Researcher: The surface this nanobody covers is a patch of helices, strands and loops, mixing hydrophobic and charged side chains, on an endonuclease domain-containing protein from Micrococcaceae.

Target sequence: MTARAAVELLRPGVDSPPESRLRLLIHNAGLPEPEVNQWIAGPDGRAISRPDLQYRRLRIALEYEGEHHLLDPAQWHRDIERDDRLRQVGWVVLRFTKKHLRQENAPATVEKIRRTLLDRGWRPGQSV

Starting nanobody: EVQLVESGGGLVQAGGSLRLSCVASGITVEDHPLAWYRQPPGNERDWVATIFEDRTAYADSVKGRFTVSRDNAKNTLYLQMNSLEPEDTATYYCWDRNNSIWGQGTLVTVSS

Backbone model:
Amino acid sequence: MTARAAVELLRPGVDSPPESRLRLLIHNAGLPEPEVNQWIAGPDGRAISRPDLQYRRLRIALEYEGEHHLLDPAQWHRDIERDDRLRQVGWVVLRFTKKHLRQENAPATVEKIRRTLLDRGWRPGQSV
Amino acid sequence: EVQLVESGGGLVQAGGSLRLSCVASGITVEDHPLAWYRQPPGNERDWVATIFEDRTAYADSVKGRFTVSRDNAKNTLYLQMNSLEPEDTATYYCWDRNNSIWGQGTLVTVSS
């Protein structure tokens, strides 16, 4: 995963998976580097979710949202159940669509992530 | 800060109609997948309807009676509820999928 993801980050916007483009957008904005594809467990040790990107110490999960899932009620039900469990243990979940990754929307997407980092206790110059 | 505020709930007799509103701040409703959910007394939240762009979907139990829509200029999501039944009694919530955030809810009570 790490070596392949790094290669994809070296060619932004060209055949890159959207979740890698989100990671690159975060990197280019100078925001802290998130963890990739790591499981989050509840207090009982049971797995809750494996978000695309996360800031574990700040309990922020970031997901890319593929448009083909947007009207699938069964997927929505599963997502809400996982989100509710994450919320119960102090996590926030942010989902981003293809529109959020477009060049004209990238500054707003970065600002949203920055505000969430700040609201969760991060300050510039701090590690995560 | 993202905030969703529902309104328009109340007491209505069976067969009646209500329109619920969900006013959003901190997001643009046009750009976000949004949904209505409801929680009947003593039960879990049930999905009601979803809207994203010009696409909509409905739970079987409300199809043909409820219509989800939005007004982008007012940044507001609507749920038009017609032919209400006592089984529609619930607290109704709007949900923004991108931020995974709920409103506070608005109570709808349908009396027989």
């Amino acid at each position: 995963m790490t070596a392949r993801a790094a290669v994809e980050l070296l060619r932004p916007g060209v055949d890159s998976p959207p979740e890698s483009r989100l990671r690159l957008l975060i990197h280019n904005a100078g925001l802290p580097e998130p963890e990739v594809n790591q499981w989050i467990a509840g207090p009982d040790g049971r797995a809750i979710s494996r978000p695309d990107l996360q800031y574990r110490r700040l309990r922020i999960a970031l997901e890319y949202e593929g448009e083909h899932h947007l009207l699938d009620p069964a997927q929505w039900h599963r997502d809400i159940e996982r989100d509710d469990r994450l919320r119960q243990v102090g996590w926030v979940v942010l989902r981003f669509t293809k529109k959020h990754l477009r060049q004209e929307n990238a500054p707003a997407t970065v600002e949203k992530i920055r505000r969430t980092l700040l609201d969760r206790g991060w300050r510039p110059g701090q590690s995560v | 800060e993202v905030q969703l505020v529902e309104s328009g709930g109340g007491l209505v007799q069976a067969g009646g109609s209500l329109r619920l509103s969900c006013v959003a701040s901190g997001i643009t409703v046009e750009d976000h997948p949004l949904a209505w959910y409801r929680q009947p007394p003593g039960n879990e939240r049930d999905w009601v309807a979803t809207i994203f762009e010009d696409r909509t979907a409905y739970a079987d139990s409300v199809k043909g009676r409820f219509t989800v829509s939005r007004d982008n200029a007012k940044n507001t999501l609507y749920l038009q509820m017609n032919s209400l039944e006592p089984e529609d009694t619930a607290t109704y919530y709007c949900w923004d999928r991108n931020n995974s955030i709920w409103g506070q809810g608005t109570l709808v009570t349908v009396s027989s």

How does the binder sit?

Modeller: Its framework and CDR loops lie against the target's Leu70, Leu71, Pro73, Trp76 and Ile80, while CDR3 also reaches the charged residues nearby. Numbering runs sequentially along each chain, without an antibody scheme. All structures and outcomes here come from computation, not measurement.

Researcher: The first round pairs T56W with R97W. Binder Thr56 grazes target Leu71. Arg97, in CDR3, forms salt bridges with the target's Glu65 and Asp79 and rests against Trp76 and Arg95. What happens?

Modeller: The modelled interface deteriorates sharply, and no reliable pose emerges. Losing the salt bridges is a plausible cause, though either change could contribute.

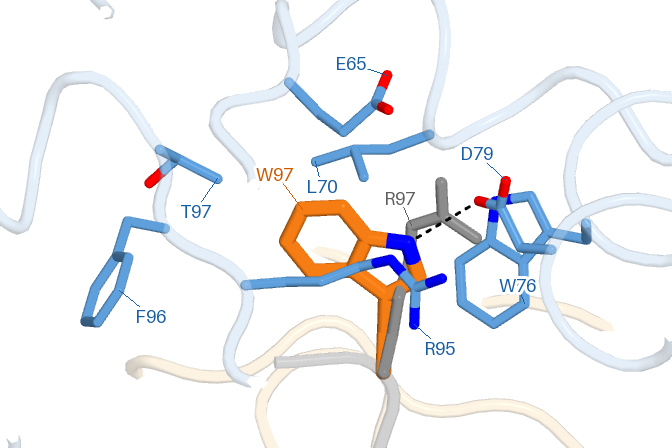
R97W near target Glu65, Trp76 and Asp79, with the old side chain gray, the new one orange and target residues blue. Here and below, any dashes link polar atoms that lie close in one sampled model; only those that persist from model to model count as bonds in the text.

Researcher: What about R97Y alone, replacing that same bridging arginine?

Modeller: The predicted effect is strongly negative, again without a dependable pose. Tyrosine offers an aromatic ring but no positive charge, which the two target acids probably call for.

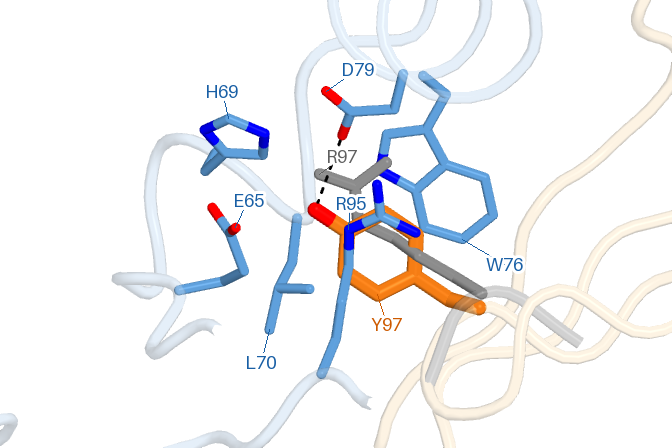
R97Y among target Glu65, Trp76, Asp79 and Arg95.

Researcher: Next are T50R and S100Y. Thr50, in CDR2, touches target Leu71 and Trp76; Ser100, in CDR3, hydrogen-bonds to target Asp83 and Arg87.

Modeller: The modelled interface deteriorates badly, leaving the binder's placement uncertain. Both changes put large side chains where small ones sat, so crowding at either site is possible.

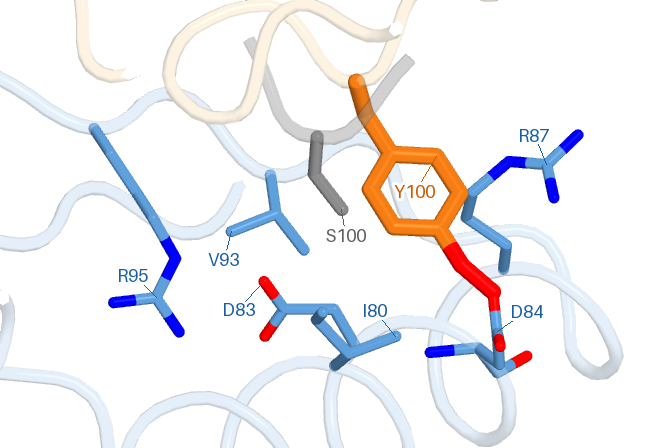
S100Y beside target Asp83 and Arg87.

Researcher: And A57E? This CDR2 alanine only brushes target Leu71.

Modeller: The modelled interface improves, and this design becomes the incumbent, the one later changes build on. Glu57 makes no consistent target contact here, so the contacts don't explain the gain.

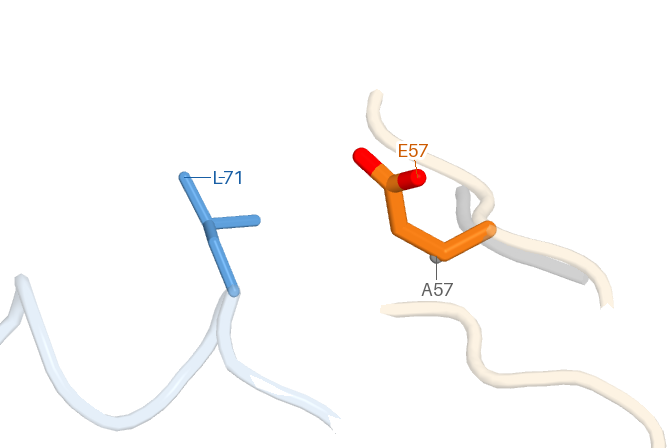
A57E near target Leu71.

Researcher: How do R55L and S100G fare? Arg55, in CDR2, lies against target Leu71, and Ser100 bonds to target Asp83 and Arg87.

Modeller: Their predicted effect is heavily negative, with no trustworthy pose. Glycine removes the hydrogen-bonding hydroxyl and leucine removes a charge; either loss might matter.

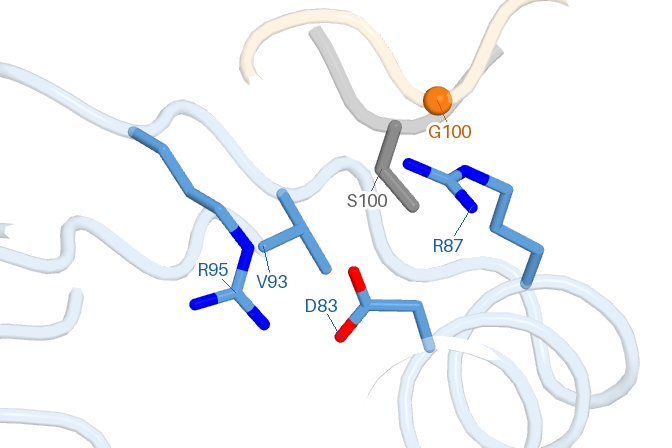
S100G with target Asp83, Arg87 and Val93.

Researcher: Take D31L with R55V. Asp31, in CDR1, has a salt bridge to target Lys99, while Arg55 contacts target Leu71.

Modeller: The modelled interface deteriorates. Leu31 still touches Lys99 and Val55 touches Leu71, and the binder's Glu53 and Asn98 gain contacts with target Lys99 and His100, respectively. These perhaps fail to repay the lost salt bridge or the lost arginine.

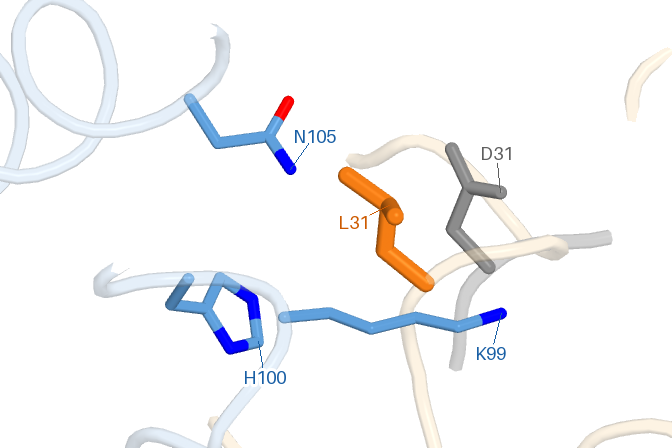
D31L near target Lys99, His100 and Asn105.

Researcher: Now F52Y and N98S. Phe52, in CDR2, rests on target Leu70; Asn98, in CDR3, shares a backbone hydrogen bond with target Arg95.

Modeller: The predicted effect is positive, and both join the incumbent. Tyr52 keeps Leu70 and hydrogen-bonds to target Thr97. Ser98 keeps the backbone pairing and adds a side-chain bond to Arg95's backbone. Each new hydroxyl may help secure its loop, but this round can't divide the credit.

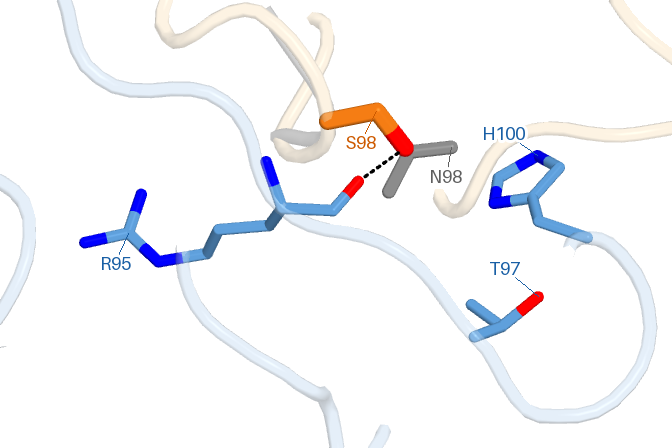
N98S beside target Arg95, Thr97 and His100.

Researcher: What does P33L do? This CDR1 proline nestles against target Leu70, Trp76 and Thr97.

Modeller: It makes the modelled interface deteriorate markedly. Leu33 reaches target Glu65 but loses Trp76, and binder Ser98 loses its side-chain bond. Proline's compact, rigid ring probably fits this spot better.

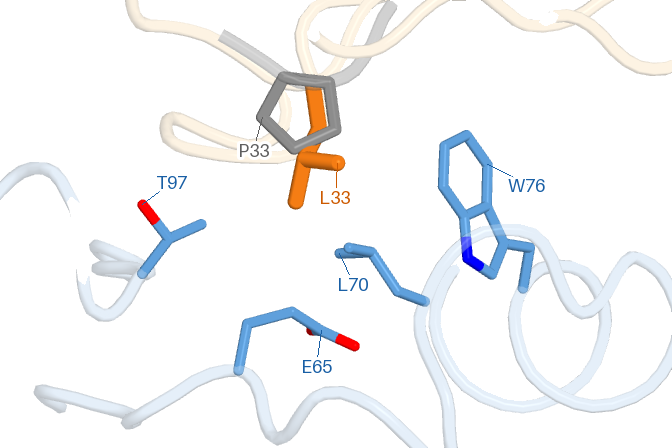
P33L among target Glu65, Leu70, Trp76 and Thr97.

Researcher: And S100M by itself, replacing the serine that bonds to target Asp83 and Arg87?

Modeller: A large negative effect is predicted. Methionine touches Asp83 but makes none of those hydrogen bonds, and the binder's Asp31 and Ser98 lose bonds too. This charged part of the helix seems to suit a small polar group.

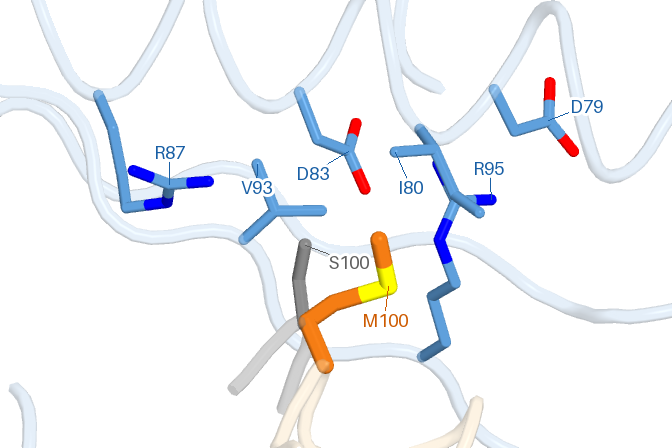
S100M near target Ile80, Asp83 and Arg87.

Researcher: Consider P33T with L34F. Binder Pro33 meets target Leu70, Trp76 and Thr97, while its neighbor Leu34 scarcely reaches Trp76.

Modeller: The modelled interface deteriorates. Thr33 retains only Trp76, Phe34 finds no lasting contact, and the hydroxyl bonds from binder Tyr52 and Ser98 disappear. Either change may shift the surrounding loops.

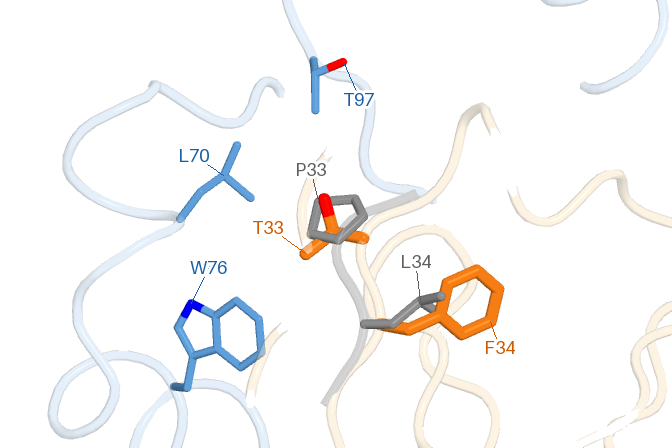
P33T and L34F with target Leu70, Trp76 and Thr97.

Researcher: Next come D31V and E53D. Binder Asp31 bridges to target Lys99 and has a backbone hydrogen bond with His100. Glu53, in CDR2, just skims Lys99.

Modeller: The modelled interface improves, and both are carried forward. Val31 lies against Lys99 and His100, while Asp53 takes over the salt bridge. The binder's Glu30 and His32 also gain hydrogen bonds to Lys99 and His100, respectively. Unlike the D31L round, this one adds a hydrophobic contact while leaving the lysine a salt bridge, which may explain the difference.

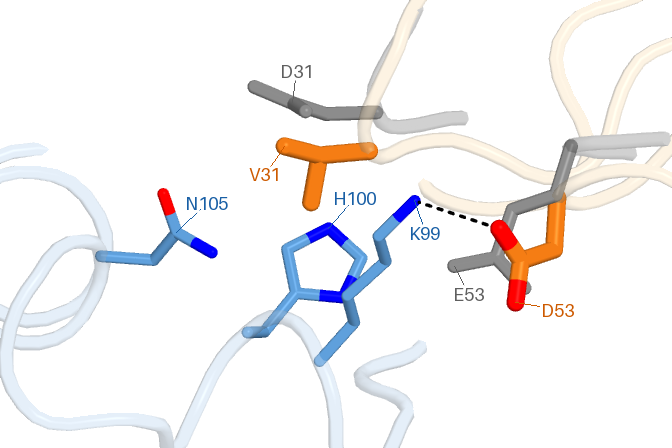
D31V and E53D around target Lys99 and His100.

Researcher: What about R55P with S100G? Binder Arg55 now bridges to target Glu67 besides touching Leu71, and Ser100 keeps its bonds to target Asp83 and Arg87.

Modeller: The predicted effect is severely negative. Both new residues hardly reach the target, and binder Asp53 ends up near the like-charged Glu67. Lost polar bonds and that repulsion probably add up.

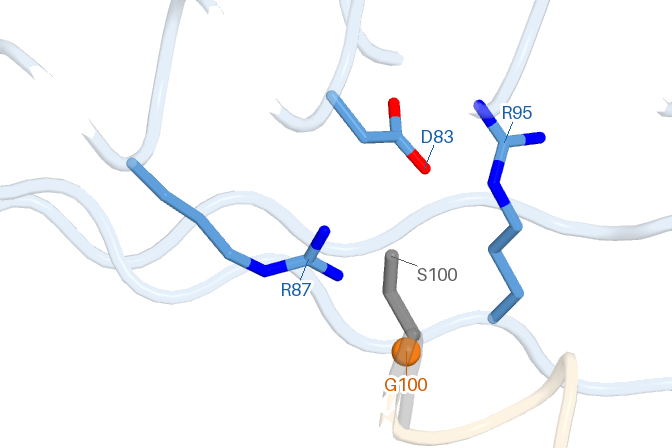
S100G near target Asp83, Arg87 and Arg95.

Researcher: And S98E? Binder Ser98 holds the backbone of target Arg95 through both its own backbone and its hydroxyl.

Modeller: The modelled interface deteriorates greatly. Glu98 keeps the backbone pairing, but its side chain bonds to target His100 instead, and binder residues 30 to 32 lose contacts with Lys99 and His100. Glutamate may compete with CDR1 for the histidine.

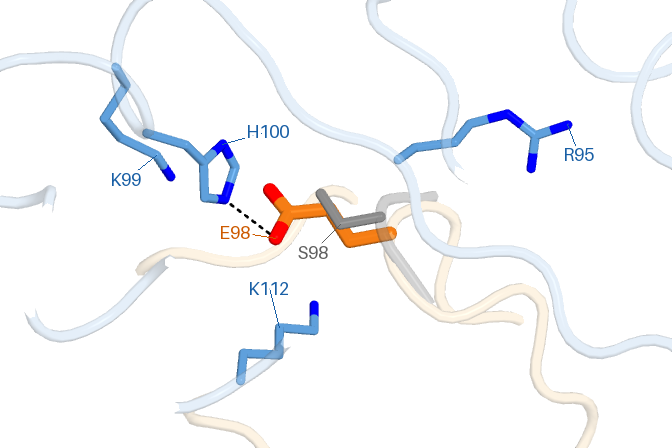
S98E beside target Arg95, Lys99 and His100.

Researcher: Suppose R97D comes with S100P, changing both the arginine paired with target Glu65 and Asp79 and the serine bonded to Asp83 and Arg87.

Modeller: The predicted effect is deeply negative, and no credible pose remains. Aspartate would likely repel the target acids, while proline lacks a hydroxyl and constrains the backbone.

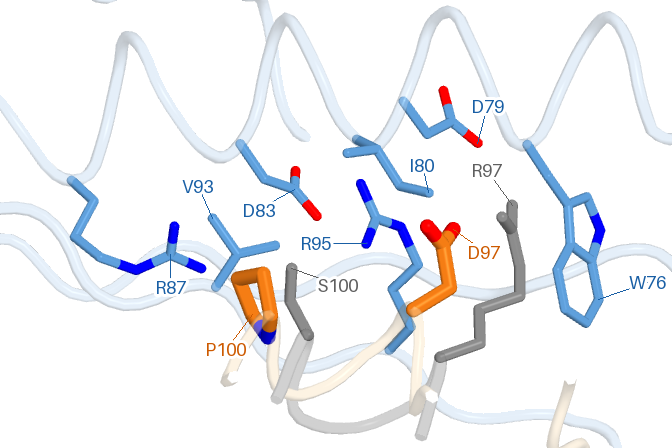
R97D and S100P laid onto the earlier design's pose, near target Asp79, Asp83 and Arg87.

Researcher: S98N restores the starting residue where serine bonds to target Arg95's backbone. What follows?

Modeller: The modelled interface deteriorates steeply, although Asn98 keeps both bonds and adds one to target His100. The contacts don't account for that. Still, this isolates a preference for serine in the incumbent, perhaps because asparagine and glutamate are both bulkier.

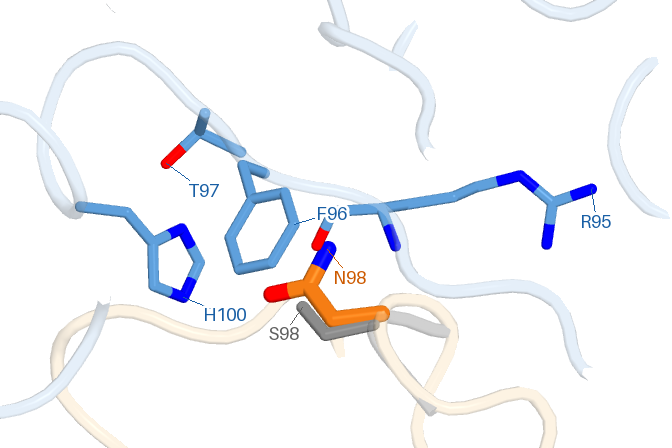
S98N with target Arg95, Thr97 and His100.

Researcher: How about E30D? This CDR1 glutamate has a backbone hydrogen bond with target Lys99.

Modeller: The predicted effect is about neutral, so the incumbent keeps Glu30. Asp30 makes the same bond, which presumably depends little on side-chain length.

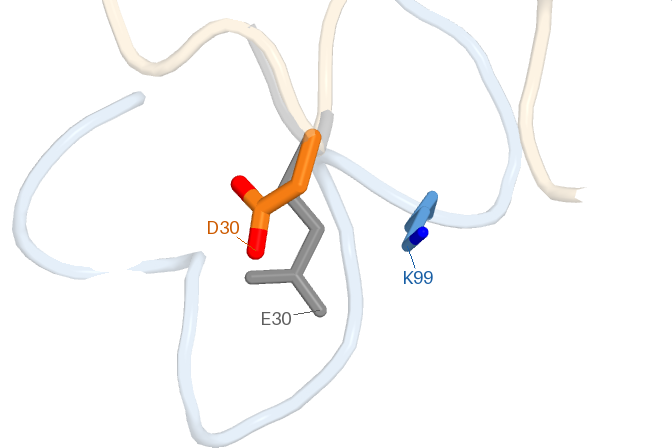
E30D beside target Lys99.

Researcher: Then I51A with E57L, both in CDR2. Ile51 glances off target Leu71, and Glu57 by now rests against it.

Modeller: Here the predicted effect is negative. Leu57 touches Leu71 and adds target Pro73, while Ala51 has no stable contact. Shrinking Ile51 might weaken the loop's support, or the glutamate might matter; the contacts don't settle it.

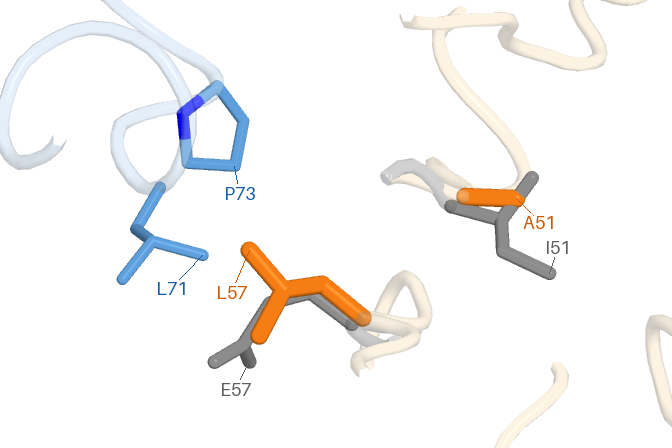
E57L and I51A near target Leu71 and Pro73.

Researcher: And V31G with R97S? Binder Val31 lies on target Lys99 and His100, and Arg97 still bridges to target Glu65 and Asp79.

Modeller: The modelled interface deteriorates drastically, with no convincing placement. Serine can't replace the salt bridges, consistent with the other Arg97 changes, though losing valine may also hurt.

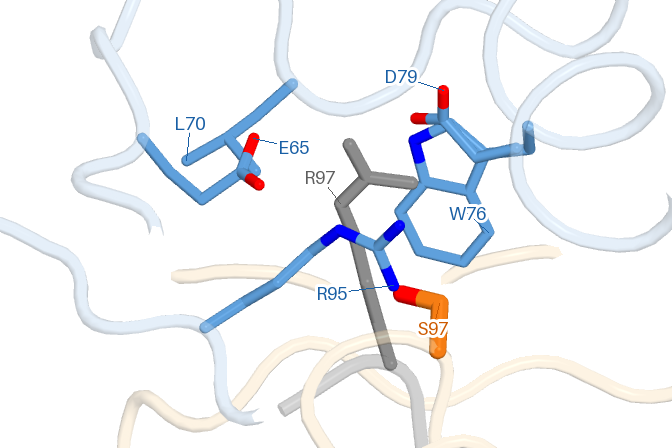
R97S laid onto the earlier design's pose, among target Glu65, Trp76 and Asp79.

Researcher: Which design comes out best overall?

Modeller: The one carrying D31V, F52Y, E53D, A57E and N98S. Its modelled interface improves greatly on the start and is predicted with confidence.

Final sequence: EVQLVESGGGLVQAGGSLRLSCVASGITVEVHPLAWYRQPPGNERDWVATIYDDRTEYADSVKGRFTVSRDNAKNTLYLQMNSLEPEDTATYYCWDRSNSIWGQGTLVTVSS

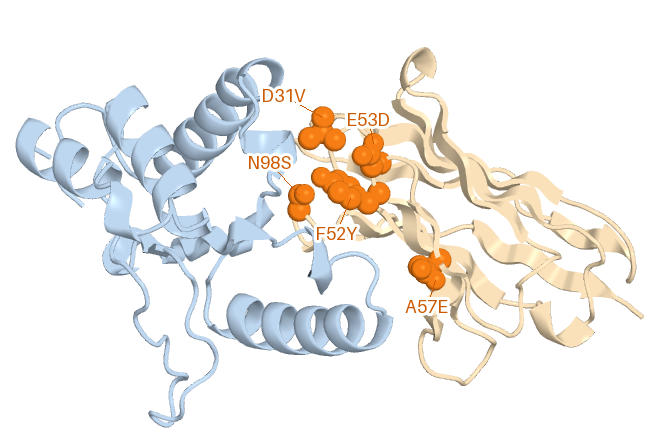
The whole final complex, with the target pale blue, the binder pale orange and side chains that differ from the start as orange spheres.

Researcher: So what does this target want from a binder?

Modeller: In CDR3, the predictions favor arginine at 97 for the target's Glu65 and Asp79, and small hydroxyl side chains at 98 and 100, the first for Arg95's backbone and the second for Asp83 and Arg87. They favor compact Pro33 against target Leu70 and Trp76. The binder's aromatic Tyr37, Trp47, Trp95 and Trp102 cover more of the hydrophobic patch, though no round tests them.

Less certainly, since the changes come in pairs, they favor Tyr52 at target Thr97, Val31 and Asp53 around target Lys99, and Arg55 by target Glu67 and Leu71. Glutamate is preferred over alanine at 57, for unclear reasons. The predictions argue against removing the positive charge at 97, enlarging 98, or replacing Pro33 or Ser100, even when a substitute offers extra contacts.